# Mutating a minibinder against a stress-response A/B barrel protein

The target is a stress-response A/B barrel domain-containing protein from Bacteroidota.

Target sequence: MNTSASPALFVHHVLFYMPAGASAADKAMLLEGLQKLARIPSIKLAHIGTPAQTSREVIERTYAYSWLCLFDNAEQEADYQQHPIHDAFRQHYAAYWEKVVIYDALGPVMS

Starting binder sequence: QSARERIRRRKFEEALRSIDELARRDPSLARAAREAARLVRELYEVFEASGGRHDDEYWAAAYRLVDHLFRNPALLSDAVRRFLGALAPKV

The two are predicted to dock like this:
Amino acid sequence: MNTSASPALFVHHVLFYMPAGASAADKAMLLEGLQKLARIPSIKLAHIGTPAQTSREVIERTYAYSWLCLFDNAEQEADYQQHPIHDAFRQHYAAYWEKVVIYDALGPVMS
Amino acid sequence: QSARERIRRRKFEEALRSIDELARRDPSLARAAREAARLVRELYEVFEASGGRHDDEYWAAAYRLVDHLFRNPALLSDAVRRFLGALAPKV
Repeated sequence: MNTSASPALFVHHVLFYMPAGASAADKAMLLEGLQKLARIPSIKLAHIGTPAQTSREVIERTYAYSWLCLFDNAEQEADYQQHPIHDAFRQHYAAYWEKVVIYDALGPVMS
Repeated sequence: QSARERIRRRKFEEALRSIDELARRDPSLARAAREAARLVRELYEVFEASGGRHDDEYWAAAYRLVDHLFRNPALLSDAVRRFLGALAPKV
């Protein structure tokens, strides 16, 4: 069995928050930006999501988009952060969020 | 003065110029443009005073500017967009 195909990854997870009353057009602009950002080659897997229809009190549901990336390691995440596409993303789309929350995780712990 | 500081200064100045130009072309924007310019200055000053930190004062100033631009989309010029990008954290 080739376990190297499944092993620990660097997880980079960003929650983007938009002002109350953000329009569908504003949301579409940020989505467009995230779709371009997803093209950075060092990203192993990208997922762009919205809050799921779950309601337990501990669930954070007030963000506009969840941006979840998997990288092979921290070096690949650093490459993503310095990539020209990432610079362009900030330059063109930073006006479309009011707050971000970021969770970076290295794992799995029991490798 | 680092190259990054010079770039941020230029983006700040371009943002203010673009707001002024928009107000001159459309006087109905004058009040909203004055407020946008004030908020741009506040964000720039807070960010530079901290040495480029994304602390509570940065987010409070950024929140006020972004909220104002959402309410006044005509003021979201390319220059204002690039200014926000120059100060934004890596994501």

All structures and binding outcomes here are computational predictions, and none has been measured.

## Valine 91 to alanine

Val91, the binder's C-terminal residue, packs against the target's Phe16, Phe89 and Val100, while its backbone hydrogen-bonds to His12, Tyr80 and His86. Modeled as alanine, it appears to impair binding severely. No reliable complex emerges, perhaps because a methyl group cannot fill this hydrophobic pocket. Val91 stays.

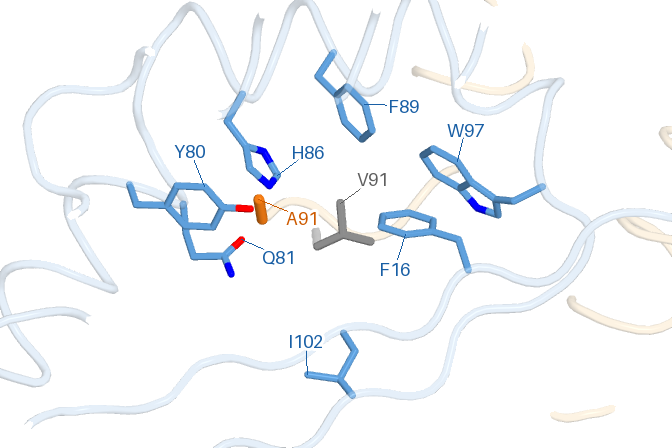
Valine 91 to alanine, overlaid on the parent's pose near target Phe16, His86 and Phe89, with the old side chain gray, the new one orange and target residues blue. Only one of the repeated predictions is pictured each time, with dashes for its possible hydrogen bonds; the text counts only contacts that most of the models share.

## Tyrosine 63 to alanine

Tyr63, in the binder's third helix, lies against the target's Glu98. The alanine variant's engagement with the target likely intensifies greatly, and it becomes the parent sequence, the base for further mutations.

Ala63 only grazes Glu98, but binder Val66 now reaches target Trp97, and binder Arg81 hydrogen-bonds to target Tyr96. Removing the ring may let the helix settle more snugly.

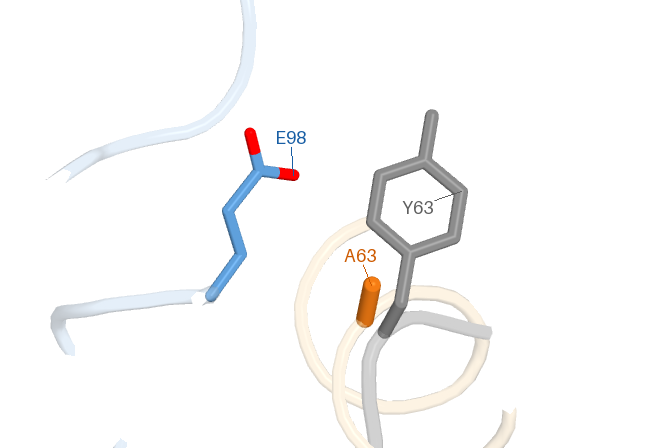
Tyrosine 63 to alanine, beside target Glu98.

## Valine 91 to alanine, alongside Ala63

In the new parent, binder Val91 keeps the same hydrogen bonds and still sits among target Phe16, Phe89 and Val100. Against this parent, the alanine variant loses heavily on predicted affinity and is dropped. It again lacks a dependable pose, suggesting that Ala63 cannot compensate for an underfilled pocket.

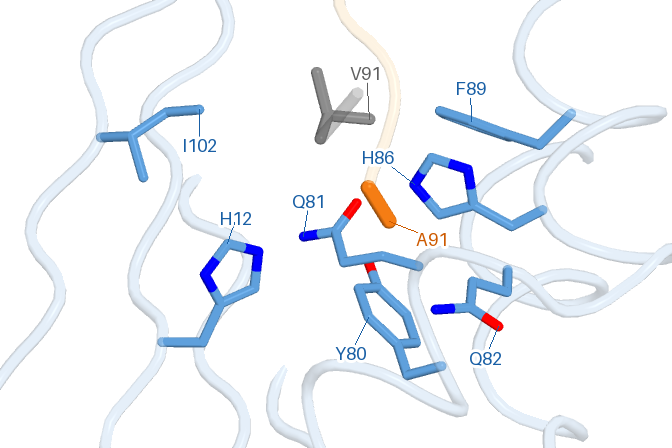
Valine 91 to alanine, overlaid on the parent's pose near target His12, Tyr80, His86 and Phe89.

## Arginine 82 to glutamate

Arg82, in the binder's fourth helix, rests on the target's Gln91. Introducing glutamate keeps predicted affinity about level, so the parent is retained. Glu82 preserves the contact and adds a hydrogen bond to Gln91. That neutral amide can partner either charge, which may explain the tolerance.

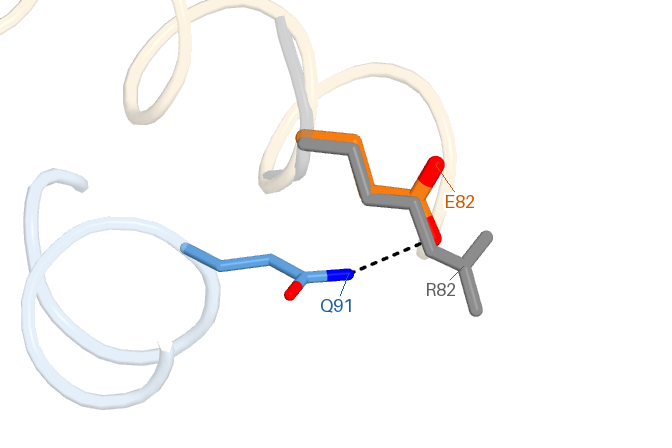
Arginine 82 to glutamate, beside target Gln91.

## Alanine 63 to arginine

Binder Ala63 makes only glancing contact with the target's Glu98. Arginine here makes for a much worse predicted binder and is not kept.

Arg63 forms a salt bridge with Glu98, and binder Phe70 gains target Ala95. However, binder Val66 loses target Trp97 and Glu98, and Phe70 loses Met18. As with tyrosine, bulk here seems to disturb neighboring packing, outweighing the charge pairing.

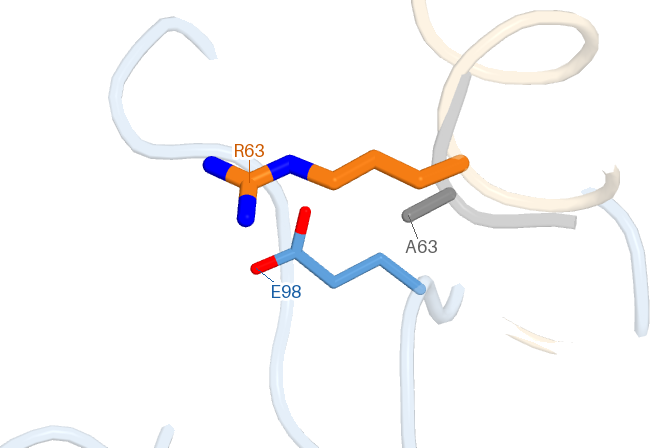
Alanine 63 to arginine, beside target Glu98.

## Valine 66 to alanine

Val66, in the binder's third helix, packs against target Pro19, Trp97 and Glu98. Should it become alanine, recognition of the target is expected to deteriorate sharply, so valine stays. Ala66 retains only Glu98, which binder Ala63 now also contacts. The shorter side chain probably cannot reach the nonpolar rings of Pro19 and Trp97.

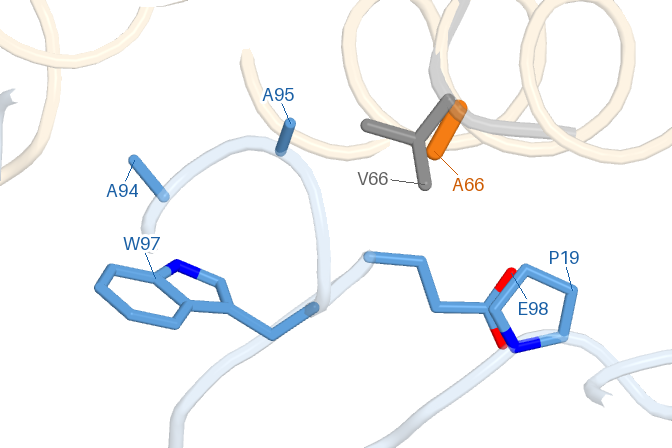
Valine 66 to alanine, near target Pro19, Trp97 and Glu98.

## Valine 91 to tyrosine

Binder Val91 occupies the pocket lined by target Phe16, Phe89 and Val100. Tyrosine, when modeled here, appears to weaken binding drastically, and the parent stands. The variant has no trustworthy placement on the target. Its hydroxyl-bearing ring may be too large or too polar for the pocket.

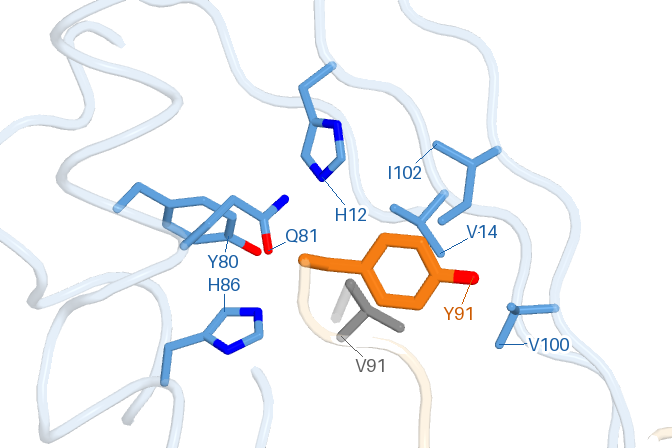
Valine 91 to tyrosine, overlaid on the parent's pose near target His12, Val14, Tyr80 and Val100.

## Valine 91 to isoleucine

Binder Val91 combines hydrophobic packing with backbone hydrogen bonds to target His12, Tyr80 and His86. The isoleucine variant's engagement likely remains steady, and the parent keeps valine.

Ile91 preserves all of valine's contacts, adds packing on target Val14 and Trp97, and gains a backbone hydrogen bond to target Gln81. A similarly branched aliphatic residue seems to fit, though the additions bring no clear advantage.

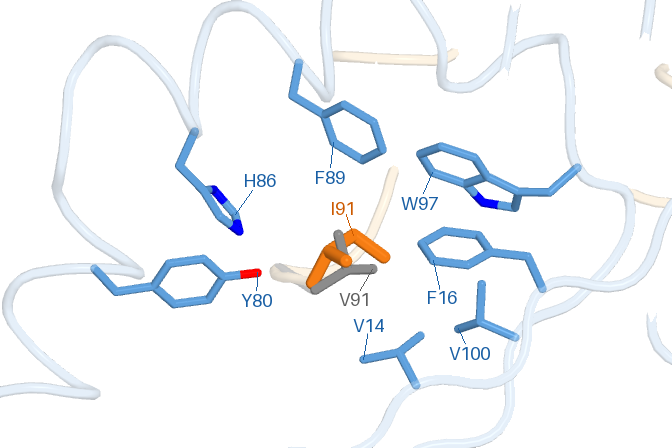
Valine 91 to isoleucine, among target Val14, Phe16, Phe89, Trp97 and Val100.

## Lysine 90 to isoleucine

Lys90, in the binder's tail, lies along the target's Gln81 and His86. The isoleucine variant falls far behind the parent on predicted affinity and is discarded. No convincing complex is obtained. A stiff, nonpolar side chain may suit these polar neighbors less well than flexible, charged lysine.

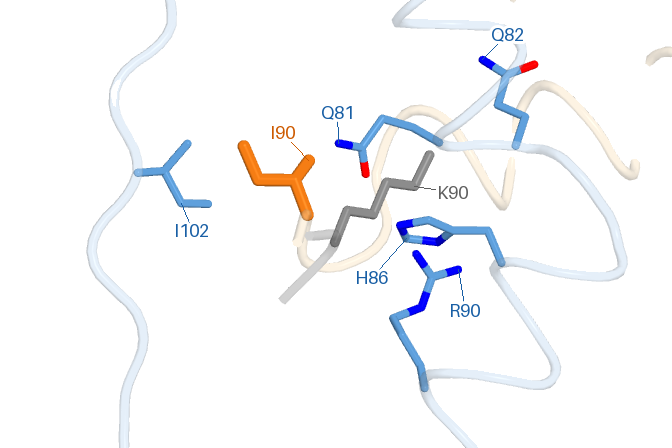
Lysine 90 to isoleucine, near target Gln81, His86 and Arg90.

## Arginine 81 to lysine

Arg81, in the binder's fourth helix, hydrogen-bonds to target Tyr96 and the backbone of His92. Introducing lysine raises predicted affinity, and this variant becomes the parent sequence.

Lys81 keeps the positive charge but only brushes target Gln91, His92, Ala95 and Tyr96. Arginine's hydrogen bonds seem dispensable, although the contacts do not explain the gain.

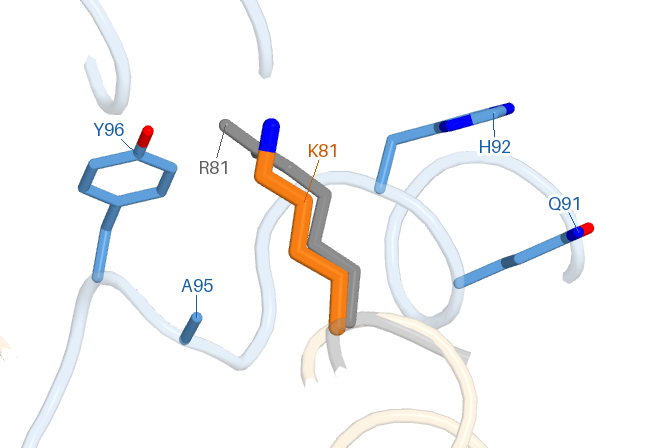
Arginine 81 to lysine, near target Gln91, His92, Ala95 and Tyr96.

## Alanine 23 to glycine

Ala23, in the binder's first helix, has no lasting contact with the target. Glycine makes for an essentially unchanged binder in the prediction and is not adopted. Gly23 also stays clear of the target, and any cost to helix stability does not show.

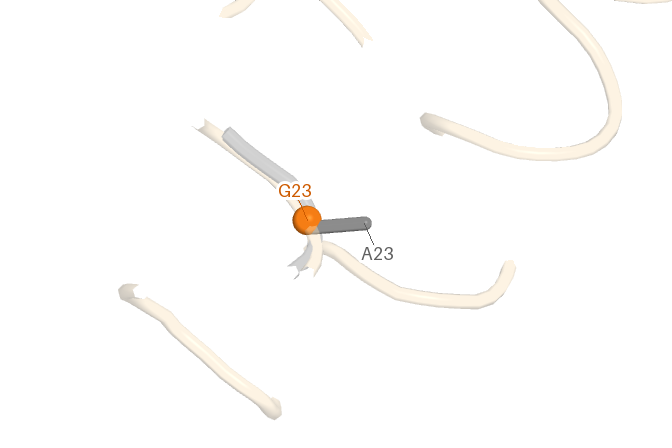
Alanine 23 to glycine, with no target residue near enough to draw.

## Phenylalanine 70 to serine

Phe70, in the binder's third helix, packs against target Met18, Pro19, Ala22, Asp26 and Tyr96. Should serine replace it, recognition is predicted to improve, so Ser70 joins the parent sequence.

Ser70 merely skims Pro19 and Asp26, while binder Val66 gains target Ala95. As at position 63, shedding a ring may help the helix seat itself, and a small polar group may better suit the nearby aspartate.

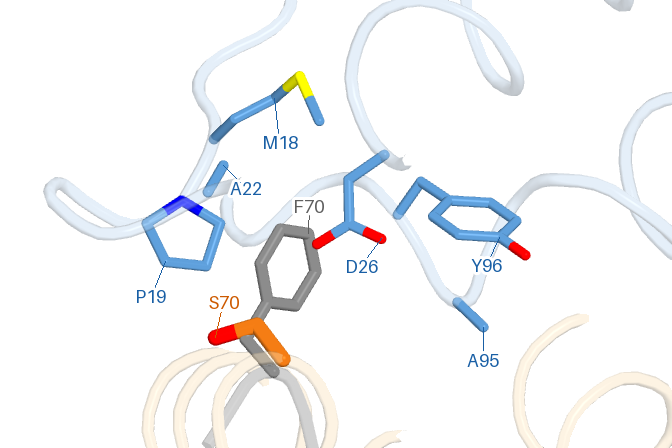
Phenylalanine 70 to serine, near target Met18, Pro19, Ala22, Asp26 and Tyr96.

## Lysine 81 to isoleucine

Binder Lys81 lightly touches target Arg90, Gln91, His92, Ala95 and Tyr96. Modeling isoleucine here appears to impair binding, so lysine remains.

Ile81 packs on His92 and binder Ser70 on target Pro19, but binder Leu76 loses target Ala95. This largely polar patch may prefer lysine's slender, flexible chain to both isoleucine's branching and arginine's broad tip.

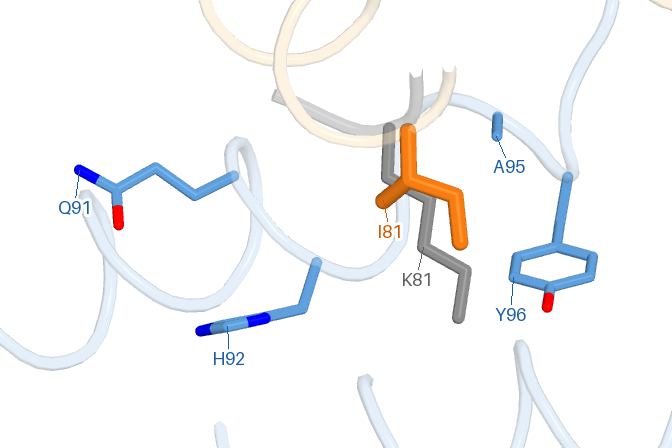
Lysine 81 to isoleucine, near target Gln91, His92, Ala95 and Tyr96.

## Alanine 88 to isoleucine

Ala88, in the binder's tail, hydrogen-bonds through its backbone to the target's Arg90. The isoleucine variant's engagement likely fades dramatically, and alanine is retained. The complex cannot be modeled with confidence. Isoleucine offers the same backbone groups, so its bulk may be what keeps the tail from lying in place.

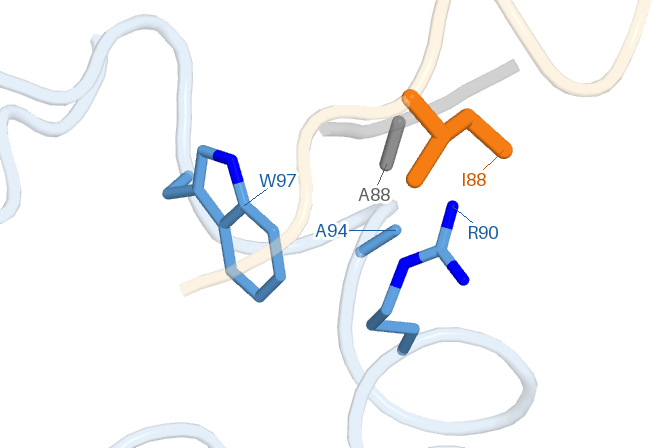
Alanine 88 to isoleucine, near target Arg90, Ala94 and Trp97.

## Proline 89 to glutamate

Pro89, also in the binder's tail, is only loosely in touch with target Arg90 and Val100. Against the parent, the glutamate variant loses by a wide margin on predicted affinity and is set aside.

Glu89 packs on Arg90 and forms a salt bridge with it, but the binder shifts. Its Arg4 and Gly52 pick up target Ala94 and Arg90, respectively, while its Trp59 leaves target Glu98, Lys99 and Val100. Proline's rigidity may help hold the original arrangement.

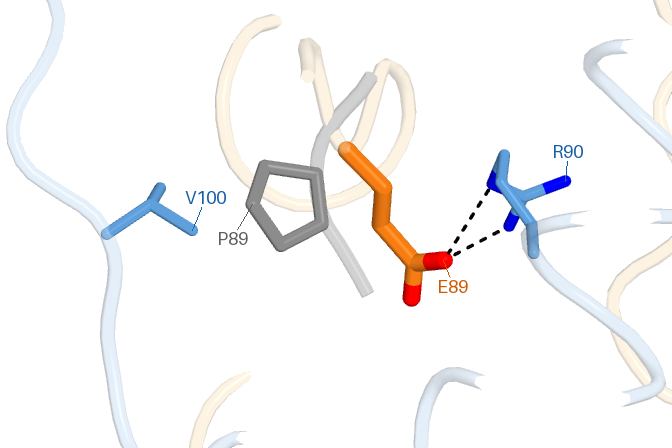
Proline 89 to glutamate, near target Arg90 and Val100.

## Valine 66 to leucine

Binder Val66 now nestles against target Pro19, Ala95, Trp97 and Glu98. Introducing leucine lowers predicted affinity steeply, so valine stays.

Leu66 keeps only Ala95 and Glu98. Binder Ala63 gains Glu98, but binder Asp67 loses Pro19. Since both alanine and leucine forfeit Pro19 and Trp97, valine's compact, branched shape seems to matter more than hydrophobicity alone.

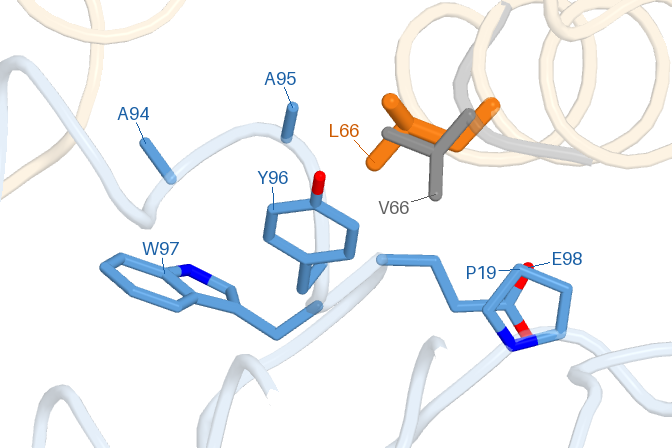
Valine 66 to leucine, near target Pro19, Ala95, Trp97 and Glu98.

## Alanine 88 to leucine

Binder Ala88 supplies the tail's backbone hydrogen bond to target Arg90. Leucine makes for a far worse predicted binder and is not carried forward. As with isoleucine, no credible pose results, which points to size rather than branching pattern as the problem.

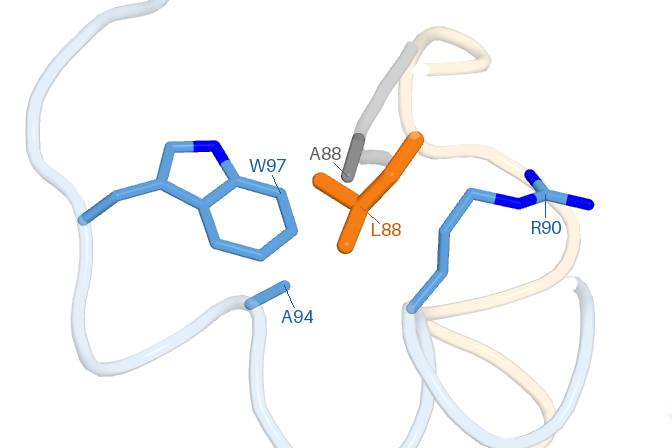
Alanine 88 to leucine, near target Arg90, Ala94 and Trp97.

## The resulting design

The best design carries tyrosine 63 to alanine, arginine 81 to lysine and phenylalanine 70 to serine. Its interface is confidently modeled, and it is predicted to bind far better than the starting sequence.

Final binder sequence: QSARERIRRRKFEEALRSIDELARRDPSLARAAREAARLVRELYEVFEASGGRHDDEYWAAAARLVDHLSRNPALLSDAVKRFLGALAPKV

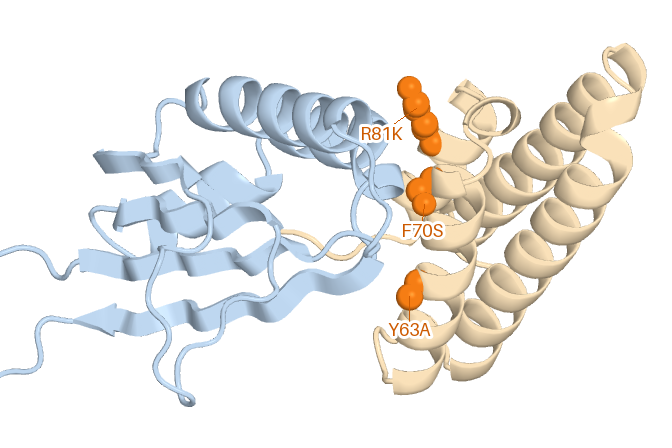
The whole final complex, with the target pale blue, the binder pale orange and the side chains that differ from the start as orange spheres.

## What this target wants from a binder

The predictions favor a tail anchored by valine or isoleucine at binder position 91, packed among target Phe16, Phe89 and Val100, with backbone hydrogen bonds to His12, Tyr80 and His86. Leading into it, they favor the binder's small Ala88, rigid Pro89 and flexible, polar Lys90.

On the third helix, they favor valine at 66, against target Pro19, Ala95, Trp97 and Glu98, flanked by small residues: alanine at 63 and serine at 70. Binder Trp59 rests on target Glu98, Lys99 and Val100, Asp67 on Pro19, and Leu76 and Leu84 around Ala95, though none of these is tested by mutation. Lysine is preferred at binder position 81, while 82 accepts either arginine or glutamate.

The predictions argue against bulk at binder positions 63, 70 and 88, alanine or tyrosine at 91, isoleucine at 81 or 90, and shrinking or enlarging Val66. They also disfavor new salt bridges to target Glu98 or Arg90 that come at the expense of existing packing.